Interviewer: The starting design is a nanobody against a Parvularculaceae protein containing an Activator of Hsp90 ATPase homologue 1/2-like C-terminal domain.

Target: MQAFTWKLLLATPIDQVYDALATDRGRAKFWAERTEENNGVVRFYFPNGERCDAEIVAADRPLRFCIRYFDALTDFLLADVDGKTELTLKVNEAPAEDWLAAYAGWVSVLMNMKAVLDHGADLRNHDPGRSWDLGFVDN

Nanobody: EVKLVESGGGLVQPGGSLRLSCAASGSSFTFSAMGWYRQTPGKQRDLVADITVLGRTNYGDSVKGRFTISRDNTKNTVYLQMNSLKPEDTAVYYCYGSRMRSSKYWGQGTQVTVSS

Predicted complex (target, then binder):
């Protein structure tokens, strides 16, 4: 399947954006209910009980965090723009079965990231029975 | 590469039982749903049963009360207990797994034959 790219402009400074991506505490605020990083692998725990083990491919603080997430090469690139952060997400090698879910799902995750980091608002419903697999964009 | 491998099919007499298993290999993730479809020659695949990662089940009308679906999320494996089998249950049974309902990974299929 084709690679895809999303971009996001954050008012949050680059080091804080990187730490939101690259730490268990940061990821729990917008991305998953929790994560556990061990020996270069991040285990994601989602509200509906889904799990993913994502190998860290690169961790070049504060400019790049790259993991293999649901088998897709998922590359976060950060640039400081006058005290703000331009985040570029590049996703490559997503399985064809998952491509549409990944393409659309990242918009949801990125908007929640912006809401949390720039505005202190968690948009997620946190309900195990109302998650992405049932069409809920807010979980 | 993610692969789904079915087992447990075969020949059984009417009124008998079979237990199908399907294990996912090569996956670094759990599926949001796993289940079974079946197909007779010349027809489309019909839902038999599926189950979400949280245990919510859905059954086709013709199998309700006779079939029970379950899963082991730690093994990424789904099971189908088929009781009170009828000749009409004869089909190729396909395992599936998905992260969204519209995008499915499929197994190769296993034959179930219910015959006297």
């Amino acid at each position: 399947m084709q690679a895809f790219t999303w971009k996001l402009l954050l008012a949050t400074p680059i080091d804080q954006v990187y730490d939101a991506l690259a730490t268990d505490r940061g990821r729990a605020k917008f991305w998953a209910e929790r994560t556990e990083e061990n020996n270069g692998v991040v285990r994601f725990y989602f509200p509906n009980g889904e799990r993913c083990d994502a190998e860290i491919v690169a961790a070049d603080r504060p400019l790049r965090f790259c993991i293999r997430y649901f088998d897709a090469l998922t590359d976060f690139l950060l640039a400081d723009v006058d005290g703000k952060t331009e985040l570029t997400l590049k996703v490559n090698e997503a399985p064809a079965e998952d491509w549409l879910a990944a393409y659309a799902g990242w918009v949801s995750v990125l908007m929640n990231m912006k809401a949390v980091l720039d505005h202190g608002a968690d948009l997620r419903n946190h309900d195990p029975g109302r998650s992405w697999d049932l069409g809920f964009v807010d979980n | 590469e993610v692969k789904l491998v079915e087992s447990g099919g075969g020949l059984v007499q009417p009124g008998g039982s079979l237990r199908l298993s399907c294990a996912a290999s090569g996956s670094s993730f759990t599926f949001s749903a796993m289940g079974w479809y079946r197909q007779t020659p010349g027809k489309q695949r019909d839902l038999v049963a599926d189950i979400t990662v949280l245990g919510r089940t859905n059954y086709g009308d013709s199998v309700k009360g006779r079939f029970t679906i379950s899963r082991d999320n730690t093994k990424n494996t789904v099971y189908l207990q088929m009781n009170s089998l009828k000749p009409e249950d004869t089909a190729v049974y396909y395992c599936y797994g998905s992260r969204m309902r519209s995008s499915k990974y499929w197994g190769q299929g296993t034959q179930v034959t219910v015959s006297s």

How does it sit?

Designer: Numbering each chain sequentially, the binder's CDR1 pairs its backbone with target strand residues R51 and D53, and rests F29 against target C52, F70 and D71. CDR2 covers target N48 and G49, while CDR3 reaches target E97, D98 and W132. These structures and all the effects that follow are predictions, untested by experiment.

Interviewer: Should I worry that Y105→W in the binder might wreck binding?

Designer: No, predicted binding is about the same. This CDR3 tyrosine lies against target E97 and D98, hydrogen-bonding to D98. Tryptophan touches both but loses the bond, and CDR2 sheds some contact with target N48 and P128. The parent sequence keeps tyrosine.

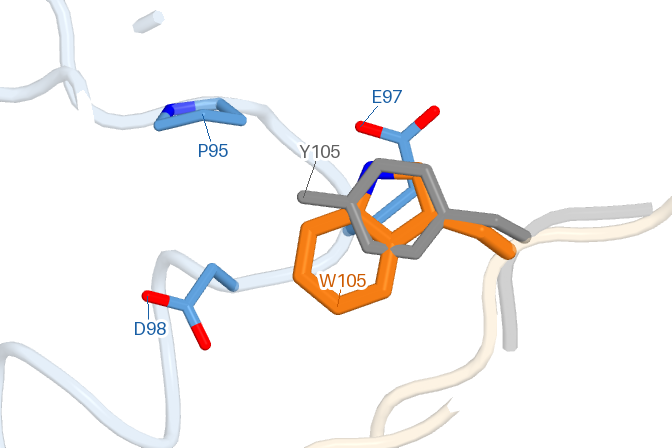
Y105→W, with the old side chain gray, the new one orange, and target P95, E97 and D98 blue. Dashes in these pictures mark polar contacts in a single prediction; the text counts only contacts that most of the models share.

Interviewer: What affinity change is expected for F31→H with Y105→F?

Designer: A decrease, so neither is kept. In the parent sequence, CDR1's F31 only grazes target E50, while Y105 bonds to target D98, presumably through the hydroxyl that phenylalanine lacks. The variant cannot be placed reliably, and either substitution could be responsible.

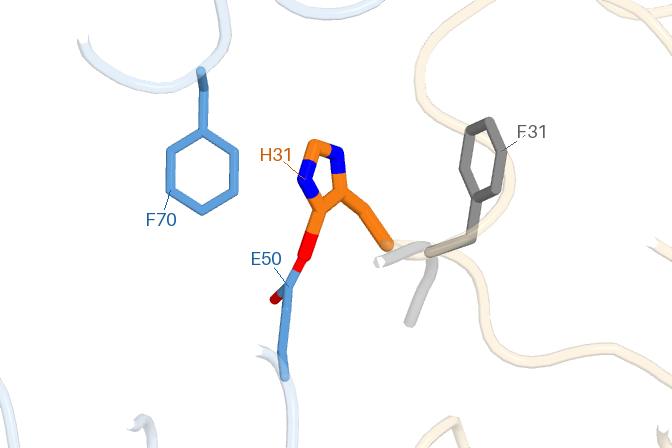
F31→H beside target E50 and F70.

Interviewer: What is your verdict on F29→Y?

Designer: Unfavourable; predicted binding goes down, and F29 stays. Its ring sits against target C52, F70 and D71, where an added hydroxyl may be hard to accommodate. There is no dependable structure of the variant to check that against.

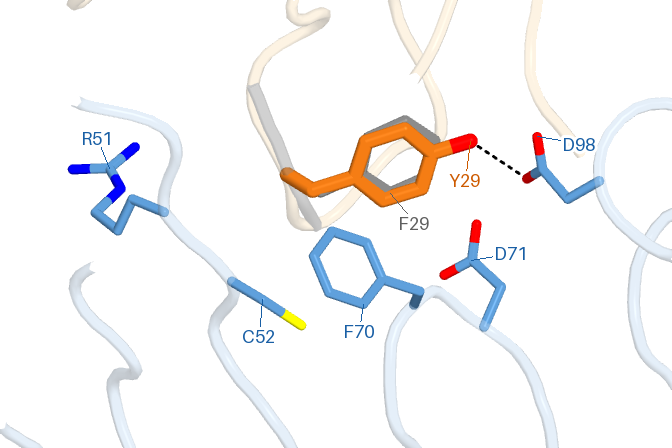
F29→Y beside target C52, F70 and D71.

Interviewer: What consequence does M100→H have?

Designer: Modelled binding becomes stronger. In CDR3, histidine retains methionine's contacts with target A101 and W132 and adds D133. Binder R101 gains a backbone hydrogen bond with that aspartate, and binder R99 a salt bridge to target E50, although binder V53 leaves target N48. The rigid, polar ring may settle CDR3 against this acidic surface. H100 joins the parent sequence.

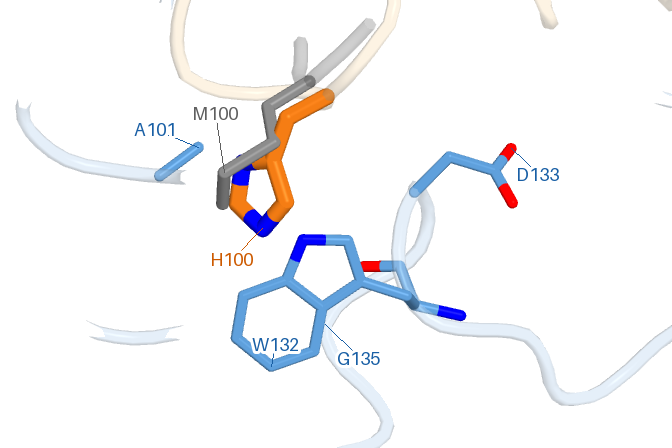
M100→H beside target A101, W132 and D133.

Interviewer: Would K104→D with Y105→H keep, gain or lose binding?

Designer: It is predicted to lose some, so both are dropped. Binder position 104 hardly meets target E97 either way. H105 still bonds to target D98 but no longer packs against it or P95, and binder R101 loses its backbone bond to target D133. The smaller ring could be at fault, as could negative charge near an acidic helix.

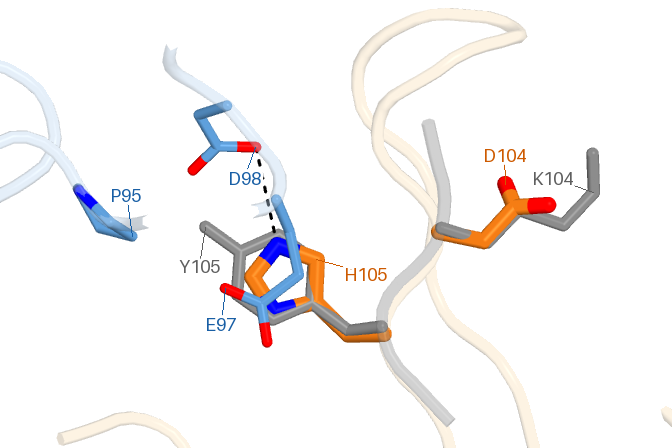
K104→D and Y105→H beside target P95, E97 and D98.

Interviewer: Is V53→A a threat to binding?

Designer: No, it is predicted to enhance it, and A53 enters the parent sequence. Valine and alanine both touch target G49 from CDR2, so the contacts don't explain the gain. A smaller side chain may simply fit more easily against the target backbone.

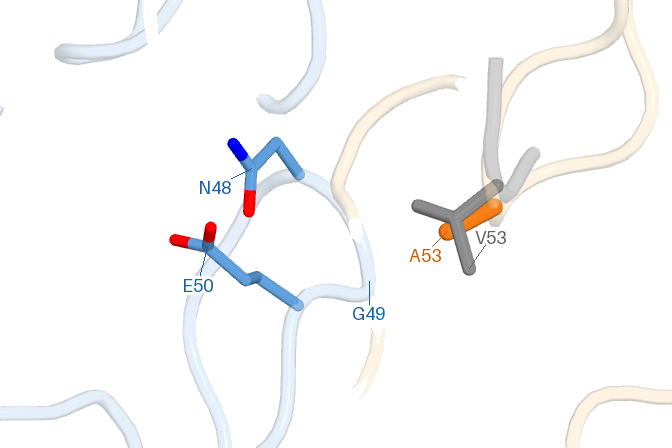
V53→A beside target N48, G49 and E50.

Interviewer: How is affinity expected to change with S28→N and R99→W?

Designer: It falls sharply in the prediction, and neither is retained. In CDR1, N28 preserves the backbone pairing with target D53 and adds hydrogen bonds nearby. In CDR3, W99 still touches target F70 and D98 but forfeits arginine's salt bridges to E50 and D98. Binder H100 also shifts from target A101, W132 and D133 toward E50 and F70. Losing the positive charge is a plausible cause, though this variant doesn't isolate it.

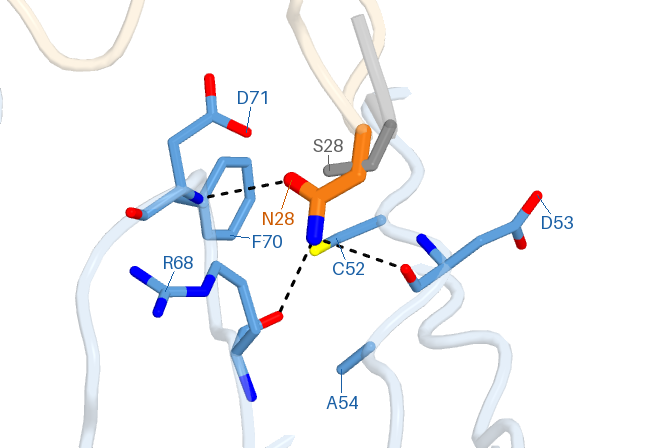
S28→N beside target D53, R68 and D71.

Interviewer: How do you judge Y105→W on the current parent sequence?

Designer: Neutral; computed binding is flat, so Y105 remains. Tryptophan adds contact with target P95 and bonds to E97 instead of D98, while binder H100 loses its bond to target W132 and its contact with D133. Those changes may offset each other.

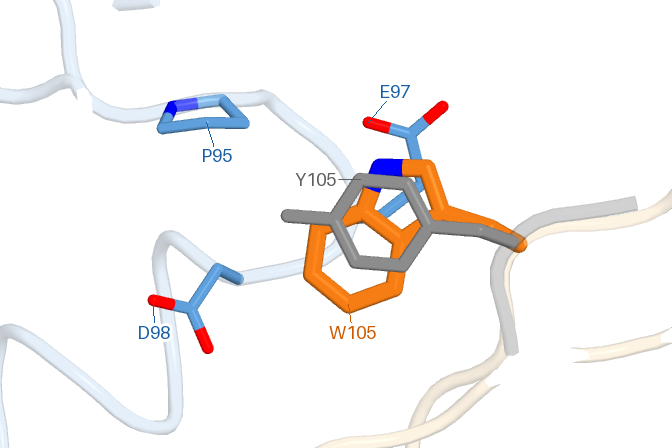
Y105→W beside target P95, E97 and D98.

Interviewer: What does F29→V do to binding?

Designer: Predicted binding becomes much weaker, and the substitution is discarded. No trustworthy placement emerges, but a short, branched valine probably cannot cover target C52, F70 and D71 as the ring does.

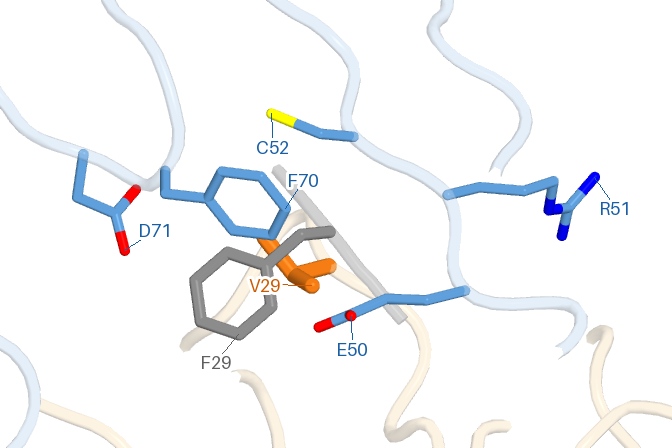
F29→V beside target C52, F70 and D71.

Interviewer: Is binding likely to hold, rise or fall with L54→A?

Designer: It is expected to fall. This CDR2 leucine lies over target N48 and G49, whereas alanine scarcely reaches N48. Leucine's length seems necessary to bridge the gap, and the parent sequence keeps it.

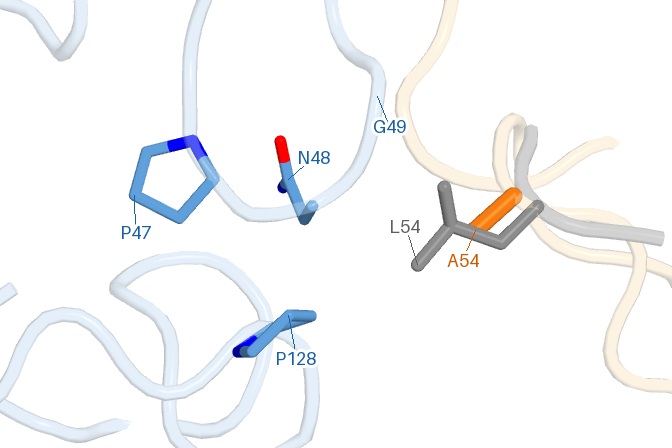
L54→A beside target N48, G49 and P128.

Interviewer: Should I be concerned about F29→L?

Designer: Yes, binding is predicted to worsen greatly, so F29 stays. The variant's position on the target is uncertain. Since leucine is also hydrophobic, I infer that the patch at target C52, F70 and D71 needs a broad, flat partner as well as a greasy one.

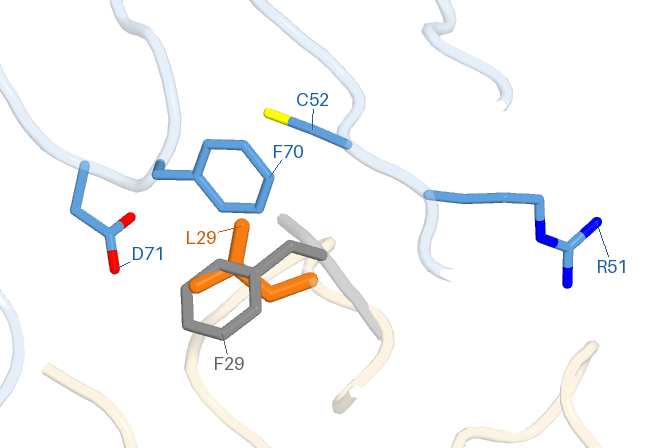
F29→L beside target C52, F70 and D71.

Interviewer: What is the expected affinity change for F29→W?

Designer: None to speak of, and the parent sequence stands. Tryptophan covers target C52, F70 and D71 as phenylalanine does, while binder S28 moves a hydrogen bond from target D71 to the D53 backbone. A larger aromatic apparently fits, suggesting that tyrosine's difficulty lies in its hydroxyl.

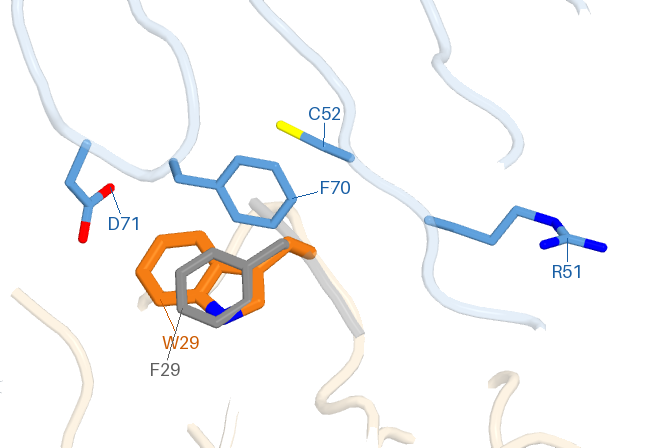
F29→W beside target C52, F70 and D71.

Interviewer: What verdict does T30→I get?

Designer: Neutral; predicted binding is essentially level, and T30 remains. In CDR1, isoleucine gives up threonine's side-chain bond to the backbone of target R51 but adds contact with E50. The bond between the two backbones survives, which may explain the tolerance.

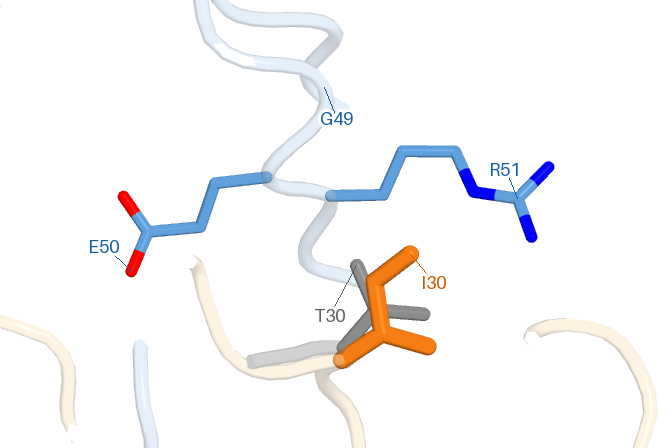
T30→I beside target G49, E50 and R51.

Interviewer: What follows from F29→N?

Designer: Modelled binding becomes far weaker, so it is rejected. Asparagine still touches target C52 and F70 and bonds to the D53 backbone, but leaves D71. Binder S28 loses its bonds to target D53 and D71, and binder R99 its packing against target D98. A new polar bond seems a poor replacement for a ring that may also position its neighbours.

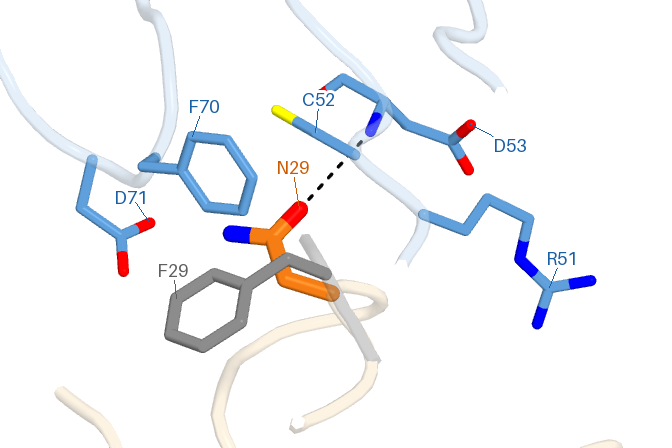
F29→N beside target C52, D53, F70 and D71.

Interviewer: Does S28→R with S32→A keep, gain or lose binding?

Designer: It is predicted to gain, and both CDR1 substitutions are carried forward. R28 loses serine's hydrogen bond to target D71, but keeps the backbone pairing with D53 and now lies against that residue. A32 retains contact with target D133 and adds E50. Arginine may suit the acidic surroundings, although it shows no salt bridge, and neither substitution can be credited alone.

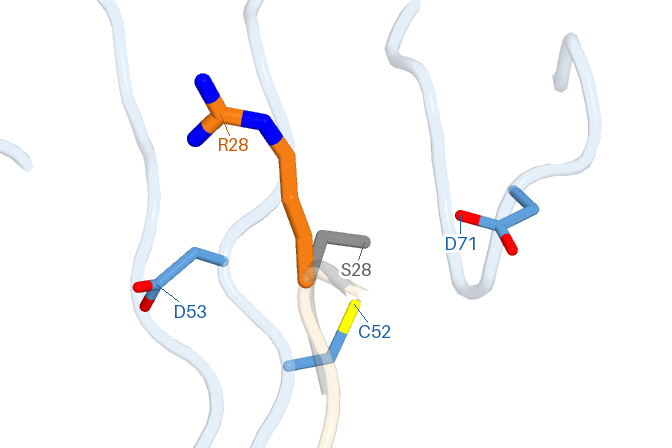
S28→R beside target C52, D53 and D71.

Interviewer: Which design comes out best overall?

Designer: The one carrying S28→R, S32→A, V53→A and M100→H. Its predicted binding is far better than the starting design's, with moderate confidence in the modelled interface.

Its sequence is: EVKLVESGGGLVQPGGSLRLSCAASGSRFTFAAMGWYRQTPGKQRDLVADITALGRTNYGDSVKGRFTISRDNTKNTVYLQMNSLKPEDTAVYYCYGSRHRSSKYWGQGTQVTVSS

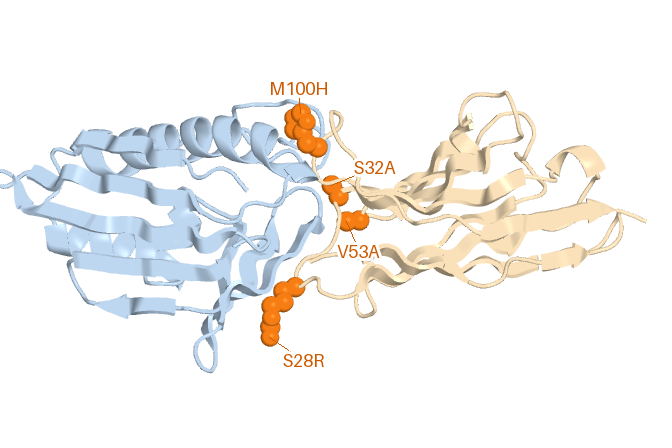
The final complex, with the target pale blue, the binder pale orange, and side chains that differ from the start as orange spheres.

Interviewer: So what does this target want from a binder?

Designer: The predictions favour a CDR1 whose backbone pairs with target D53 and R51 through binder positions 28 and 30. Between them, position 29 needs phenylalanine or tryptophan against target C52, F70 and D71. Position 30 accepts threonine or isoleucine, and R28 with A32 helps as a pair. In CDR2, the preference is for a small alanine at 53 beside a leucine at 54 that reaches target N48 and G49.

In CDR3, the favoured arrangement has R99 bridging target E50 and D98, H100 against target A101, W132 and D133, and tyrosine or tryptophan at 105 over target E97 and D98. The predictions argue against valine, leucine, asparagine or tyrosine at binder position 29, and against trimming L54 to alanine. They also disfavour F31→H with Y105→F, K104→D with Y105→H, and especially S28→N with R99→W, though only as pairs.